The surface this nanobody covers is a patchwork of helices and loops: a glycine-rich turn leading into a pair of glutamines, a hydrophobic patch, and a serine-rich loop that carries an aspartate. It belongs to a cell wall hydrolase SleB domain-containing protein from Rhodobacterales.

Target: MNREGLASLQPERLIKISTPVGRKGVGAGKLITDAATLRALPAATGGQQWRCLAEALYFEARGETVKGQIAVAEVILNRVSSSRFPDTVCGVIKQGTGRKYACQFTYTCDGHPERISEPAAFDRVGKIARMMLNGAPRNLSGGATFYHTTAVNPRWARKFRRTARHGVHLFYARS

Starting nanobody: QVQLVESGGGLVQPGRSLRLSCAASGYSIIFQIMAWYRQAPGKQRELVASIKFRGRTKYADSVKGRFTISRDNGKNTVYLQMNSLKPEDTAVYYCNVDSGSYWGQGTQVTVSS

Predicted structure:
């Protein structure tokens, strides 16, 4: 991801949107990394972009720390902010669907109905998805647009700059 | 609570202009697809225009070249500039987030001699 994609969201606009000063808003712009604080929030709701993000977090990181789940959400949103990637959350997540071996998120292409068998885990990632879509600061991935778990060693990881680690997830930006 | 509040509708003569606004509260429009729909009496609700996060737009054929959708993320607001209005544009105009997830209550636009 190049920095011009992120620059299209001018920092002053992000700050204004992420700072709910006197507005009738959800606490937009705050980054909550504490699991107990997230648990105390009302259940998250949203539309299609929220659902796509929440499902991606669930299937990609449901057992990860809160910070790890946030960092995975950041990768998706960093891609949406970049002209190199699709310009919606659902678009980024479903990139490559319908082409053999091209899916960016495997669960979108495996041909099976996806089941959410852990409602409490989904509840947590749903709140993280809502928080991040509401403009919370993206400070935990180091600007990453790629990640992998420690279980694999992709060839591209040798070429990209590692920018963060959260639990079993390693985060990268293109050099 | 998510609220979408439309304003700027009214009665105007053909050929005139109106600018609709949709202010969102309780919900950030960043990363969302924002849209305007309209519904004329006895007709189905139809997409008028949509705008994605990075500014890509779509328009119904009947309004291309006359209407312009825009967004101001700093004000959490979406606009529809409606020029060269025709009687056929008479409808209730609705603001919409994320392909129908949230709707405003609508604002009436009436184009009549």

Residues are numbered sequentially along each chain, without an antibody numbering scheme. Every structure and binding outcome here is computed, and none is measured. The starting design is our initial lead.

We begin with D98L in the nanobody's CDR3. D98 rests against the target's G47, Q48 and Q49, hydrogen bonding to the backbone of both glutamines and to the Q49 side chain. The model says D98L greatly weakens the interface. No reliable pose emerges, perhaps because leucine cannot replace those hydrogen bonds.

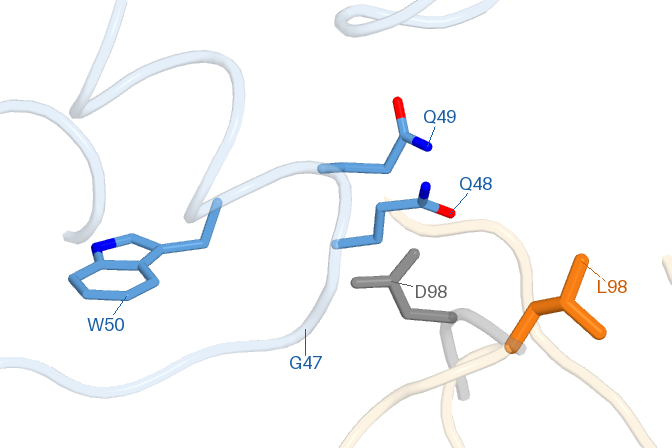
D98L beside target G47, Q48, Q49 and W50, with the old side chain gray, the new one orange and target residues blue. The close-ups each come from a single predicted structure, whose polar contacts are dashed; the text goes by what most predictions agree on, which may be fewer bonds.

D98W puts a large aromatic in place of the same hydrogen-bonding aspartate. In silico, affinity falls far below the current lead's, again without a trustworthy pose. Extra surface area seems a poor substitute for a compact polar fit.

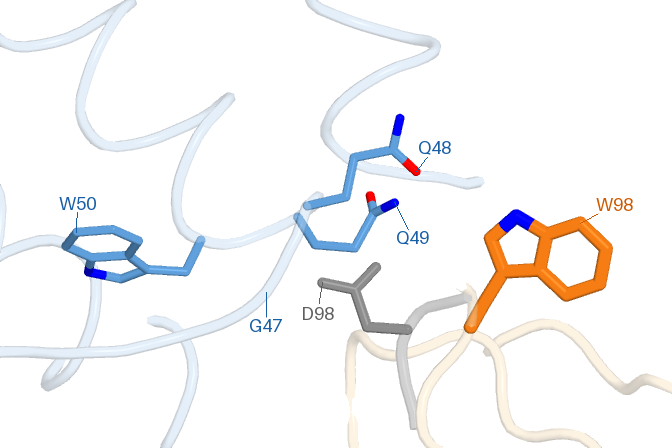
D98W near target G47 to W50, with the mutant laid onto the earlier pose.

In CDR2, F53 leans on the target's V80 and S81. Once F53Y adds a hydroxyl, the binder is predicted to grip about as tightly as the current lead. The pose shifts and tyrosine keeps only the S81 contact, so the hydroxyl appears to offer little. F53 stays.

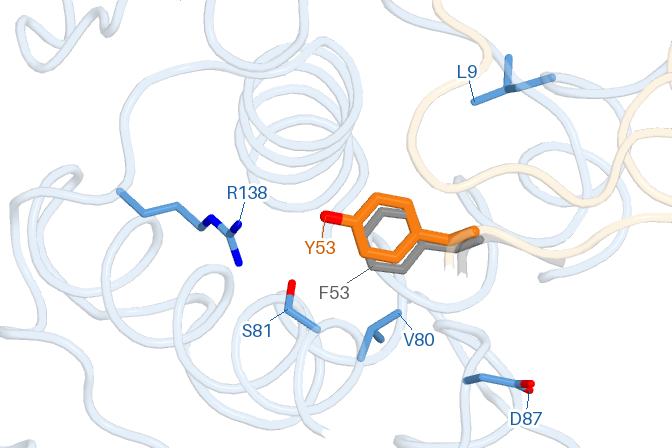
F53Y with target V80, S81 and D87.

The I33L mutant alters a CDR1 residue that sits against the target's T88. It is predicted to be by far the weaker binder, and cannot be placed with confidence. Leucine is just as greasy as isoleucine but branches farther from the backbone, so shape may matter here.

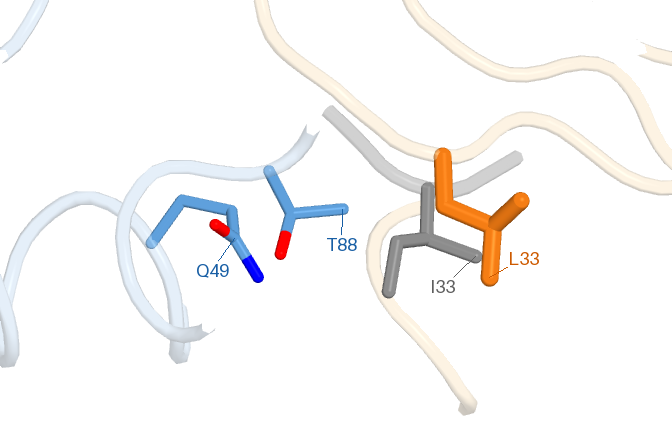
I33L with target Q49 and T88.

K52G and Y102W come together. K52 in CDR2 forms a salt bridge with the target's D87 and touches T88, while Y102 in CDR3 lies against G46 and hydrogen bonds to its backbone. Computed binding comes out weaker than for the current lead. In a shifted pose, G52 makes no lasting contact and W102 only grazes R130. Either loss could be responsible.

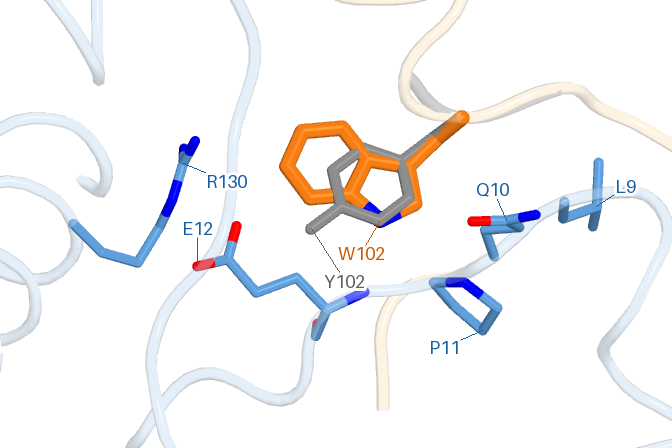
Y102W with target L9 to E12 and R130, the old binder laid onto the new pose.

I33M replaces the isoleucine against T88 with a flexible, unbranched chain. By prediction, this mutant should bind far less avidly than the current lead. It too lacks a dependable pose, which suggests that the site needs isoleucine's particular shape as well as its hydrophobicity.

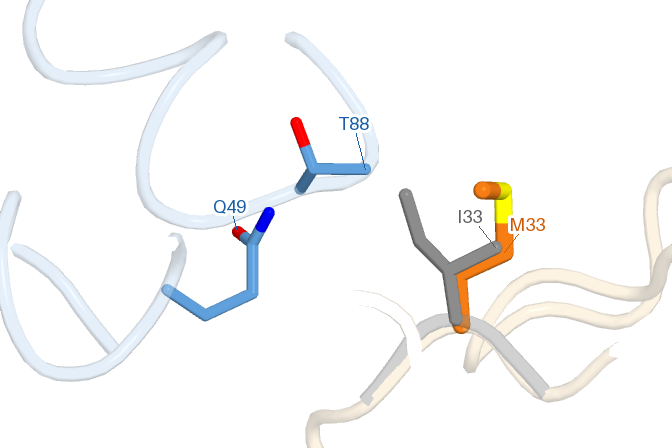
I33M near target Q49 and T88, with the mutant laid onto the earlier pose.

F53N trades the ring that touches V80 and S81 for a small amide. The model says it leaves the interface about as strong as before. The pose moves, and N53 touches V80 alone. The ring is apparently dispensable, but the lead is unchanged.

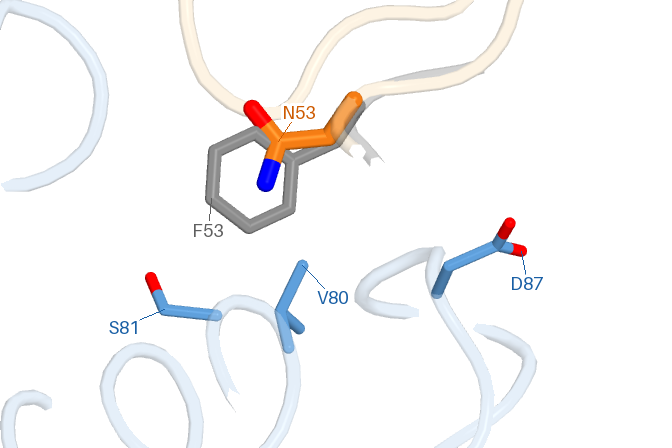
F53N with target V80, S81 and D87, the old binder laid onto the new pose.

F53V puts a short, branched hydrophobe at that same spot by V80 and S81. In silico, affinity improves, and this mutant becomes the current lead. V53 touches V80 and its backbone hydrogen bonds to D87, while the binder's K52 and R56 lose their salt bridges to that aspartate. Valine may let the loop settle in a way that phenylalanine, tyrosine and asparagine do not.

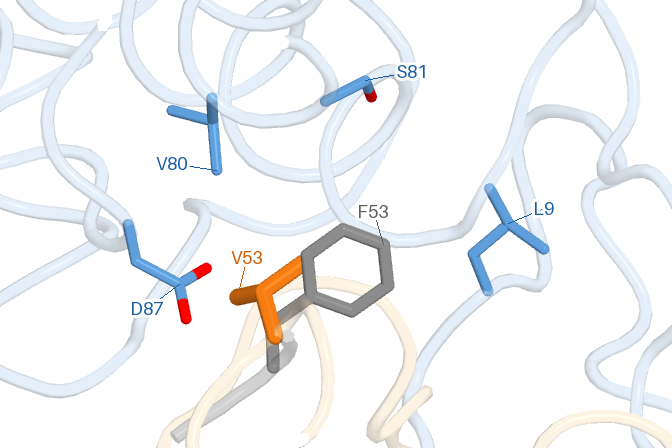
F53V with target V80, S81 and D87.

The next mutant pairs V53F with S101D. V53 holds V80 and D87, while S101 in CDR3 only brushes the target's G47 and Q48. With both made, the binder is expected to grip far more loosely than the current lead. In a shifted pose, F53 touches S81, and D101 meets G47 and hydrogen bonds to the Q48 backbone. The K52 and R56 salt bridges return, but the binder's R54 stops packing against S82. Undoing the valine probably costs something, though D101 may share the blame.

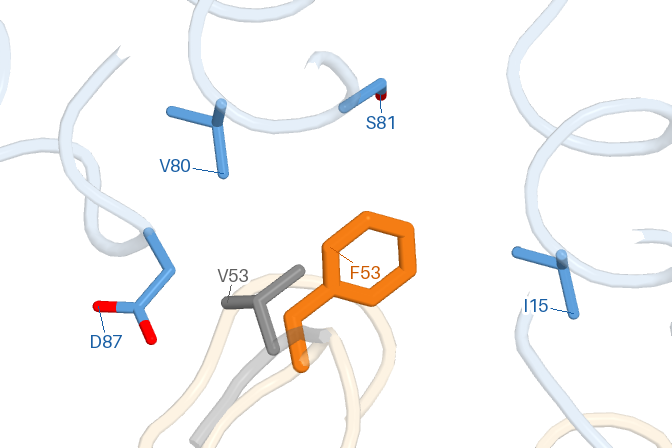
V53F with target V80, S81 and D87, the old binder laid onto the new pose.

Y27F and D98N are both conservative mutations. Y27 in CDR1 lies against the target's R130, and D98 still bonds to the Q48 and Q49 backbone. Built from the current lead, this mutant is predicted to be much the weaker binder. No credible pose is found. Losing the charge at 98 would fit the earlier results, but the missing hydroxyl at 27 could matter too.

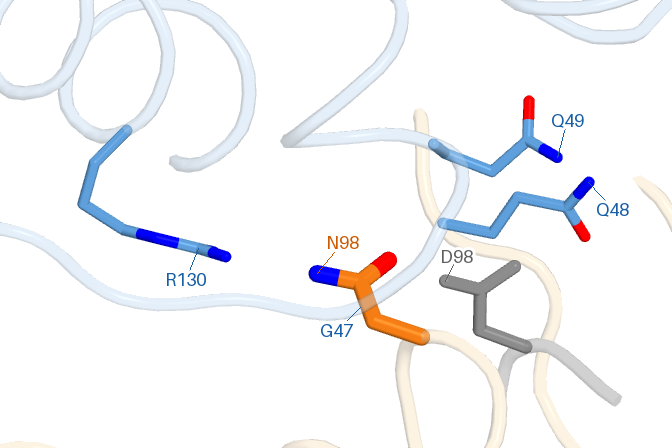
D98N with target G47, Q48, Q49 and R130.

K52R swaps one positive residue for another, where the lead's lysine touches D87 and T88 without a salt bridge. Modelled binding comes out weaker. R52 forms a salt bridge with D87, but leaves T88 as the pose shifts. The new charge pair alone seems insufficient to pay for the rearrangement.

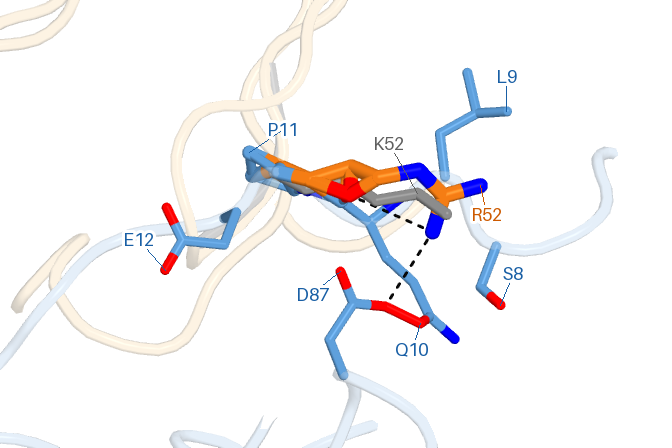
K52R with target D87 and S8 to E12, the old binder laid onto the new pose.

F31G and R54L alter two well-connected residues. F31 in CDR1 nestles against the target's L77, V80 and L133. R54 in CDR2 hydrogen bonds to the backbone of V80, S82 and F85, and forms a salt bridge with D87. The mutant is expected to bind far less avidly than the current lead, and its pose is uncertain. It plausibly loses both a hydrophobic and a polar anchor, though their costs cannot be separated.

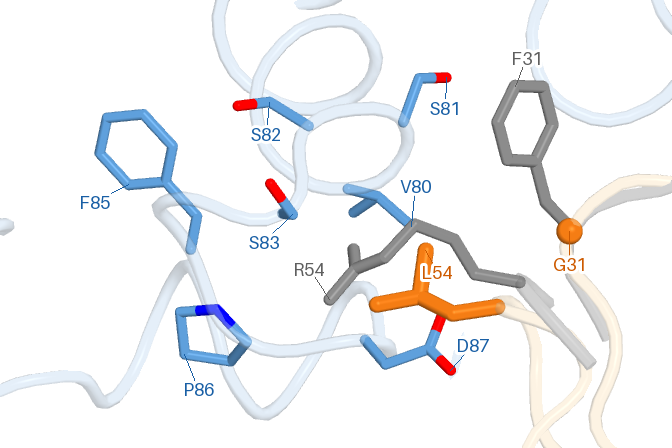
R54L and F31G near target V80 to S83 and F85 to D87, with the mutant laid onto the earlier pose.

Y27E with D98K changes the charge at two sites, the tyrosine against R130 and the aspartate against G47 to Q49. The model says the pair weakens the interface. The pose shifts, E27 forms a salt bridge with R130, and R54 reaches the target's S83, but K98 finds no stable contact. Those gains probably fall short of replacing the aspartate's hydrogen bonds.

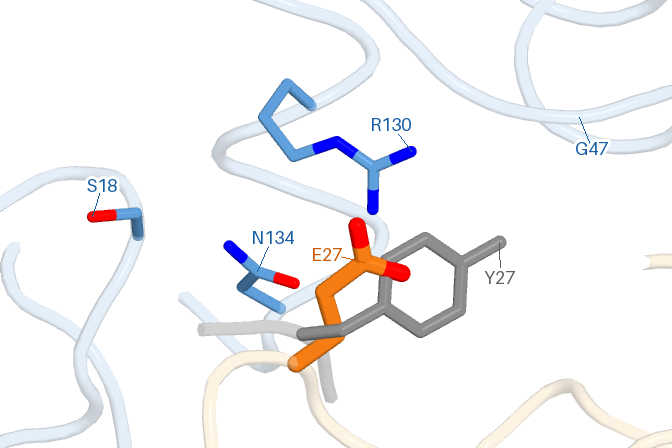
Y27E with target G47, R130 and N134.

V53Y is combined with Y102R. V53 contacts V80 and D87, whereas Y102 now only skims T45 and G46. In silico, affinity drops sharply relative to the current lead. In the altered pose, Y53 touches V80 and hydrogen bonds to S81, R102 has no consistent partner, and D98 stops packing against Q49. The K52 and R56 salt bridges reappear, so they seem a poor guide to overall fit. Either mutation could drive the decline.

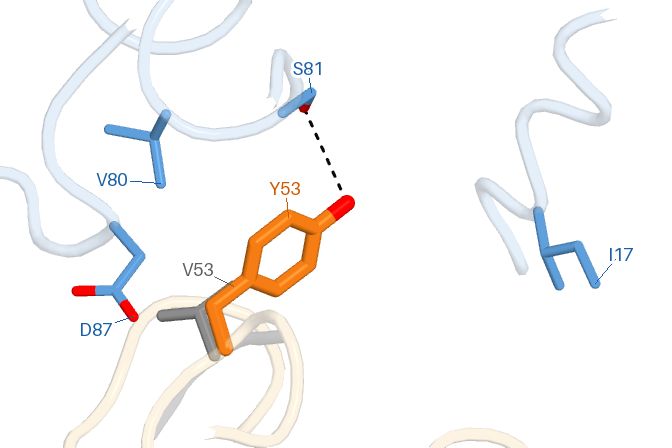
V53Y with target V80, S81 and D87, among others.

Q32L is paired with K52R. Q32 in CDR1 makes only glancing contact with the target's Q49, R130 and L133, and K52 touches D87 and T88. With both mutations, the binder is predicted to grip more tightly than the current lead, and both are kept. L32 settles against Q49, which D98 no longer packs against, and R52 forms a salt bridge with D87. The pose shifts, letting Y27 hydrogen bond to T45 and touch G46. Since K52R alone fared worse, leucine appears to make the difference, perhaps by seating CDR1 better, though it is never tested without R52.

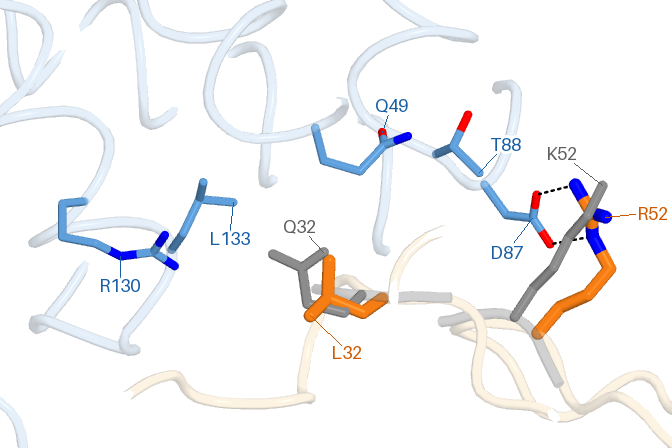
K52R and Q32L with target Q49, D87, T88, R130 and L133.

This last mutant is the best design overall, carrying Q32L, K52R and F53V. Its interface is modelled with confidence, and it is predicted to bind far better than the starting nanobody.

Final nanobody: QVQLVESGGGLVQPGRSLRLSCAASGYSIIFLIMAWYRQAPGKQRELVASIRVRGRTKYADSVKGRFTISRDNGKNTVYLQMNSLKPEDTAVYYCNVDSGSYWGQGTQVTVSS

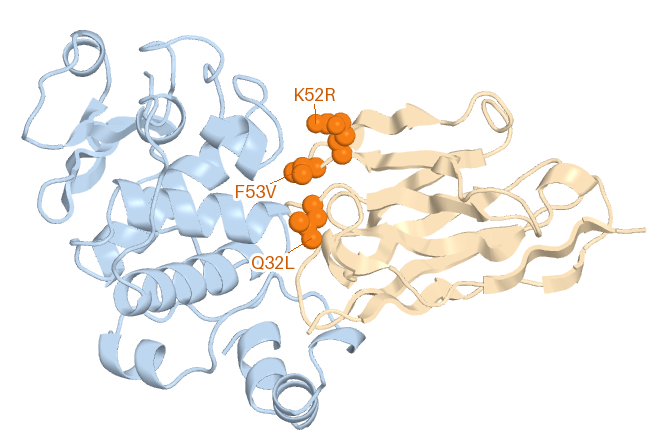
The final complex, with the target pale blue, the binder pale orange and the side chains that differ from the start as orange spheres.

So what does this target want? The predictions favor aspartate at binder position 98, bonding to the target's backbone at Q48, and isoleucine at 33 against T88. They retain F31 on the L77, V80 and L133 patch and R54 along the V80 to F85 backbone, although those two are only tested together. Around the edges, S28 meets the target's N134, and tyrosines at 27 and 102 hydrogen bond to the T45 to G47 turn.

The predictions also favor leucine at 32 against Q49, with arginine at 52 facing D87 only in its company. Valine is preferred at 53, perhaps for loop shape, as it makes no clear contact in the final pose. They argue against hydrophobes at 98, against even close substitutes at 33, and against chasing salt bridges at the expense of backbone hydrogen bonds and close packing.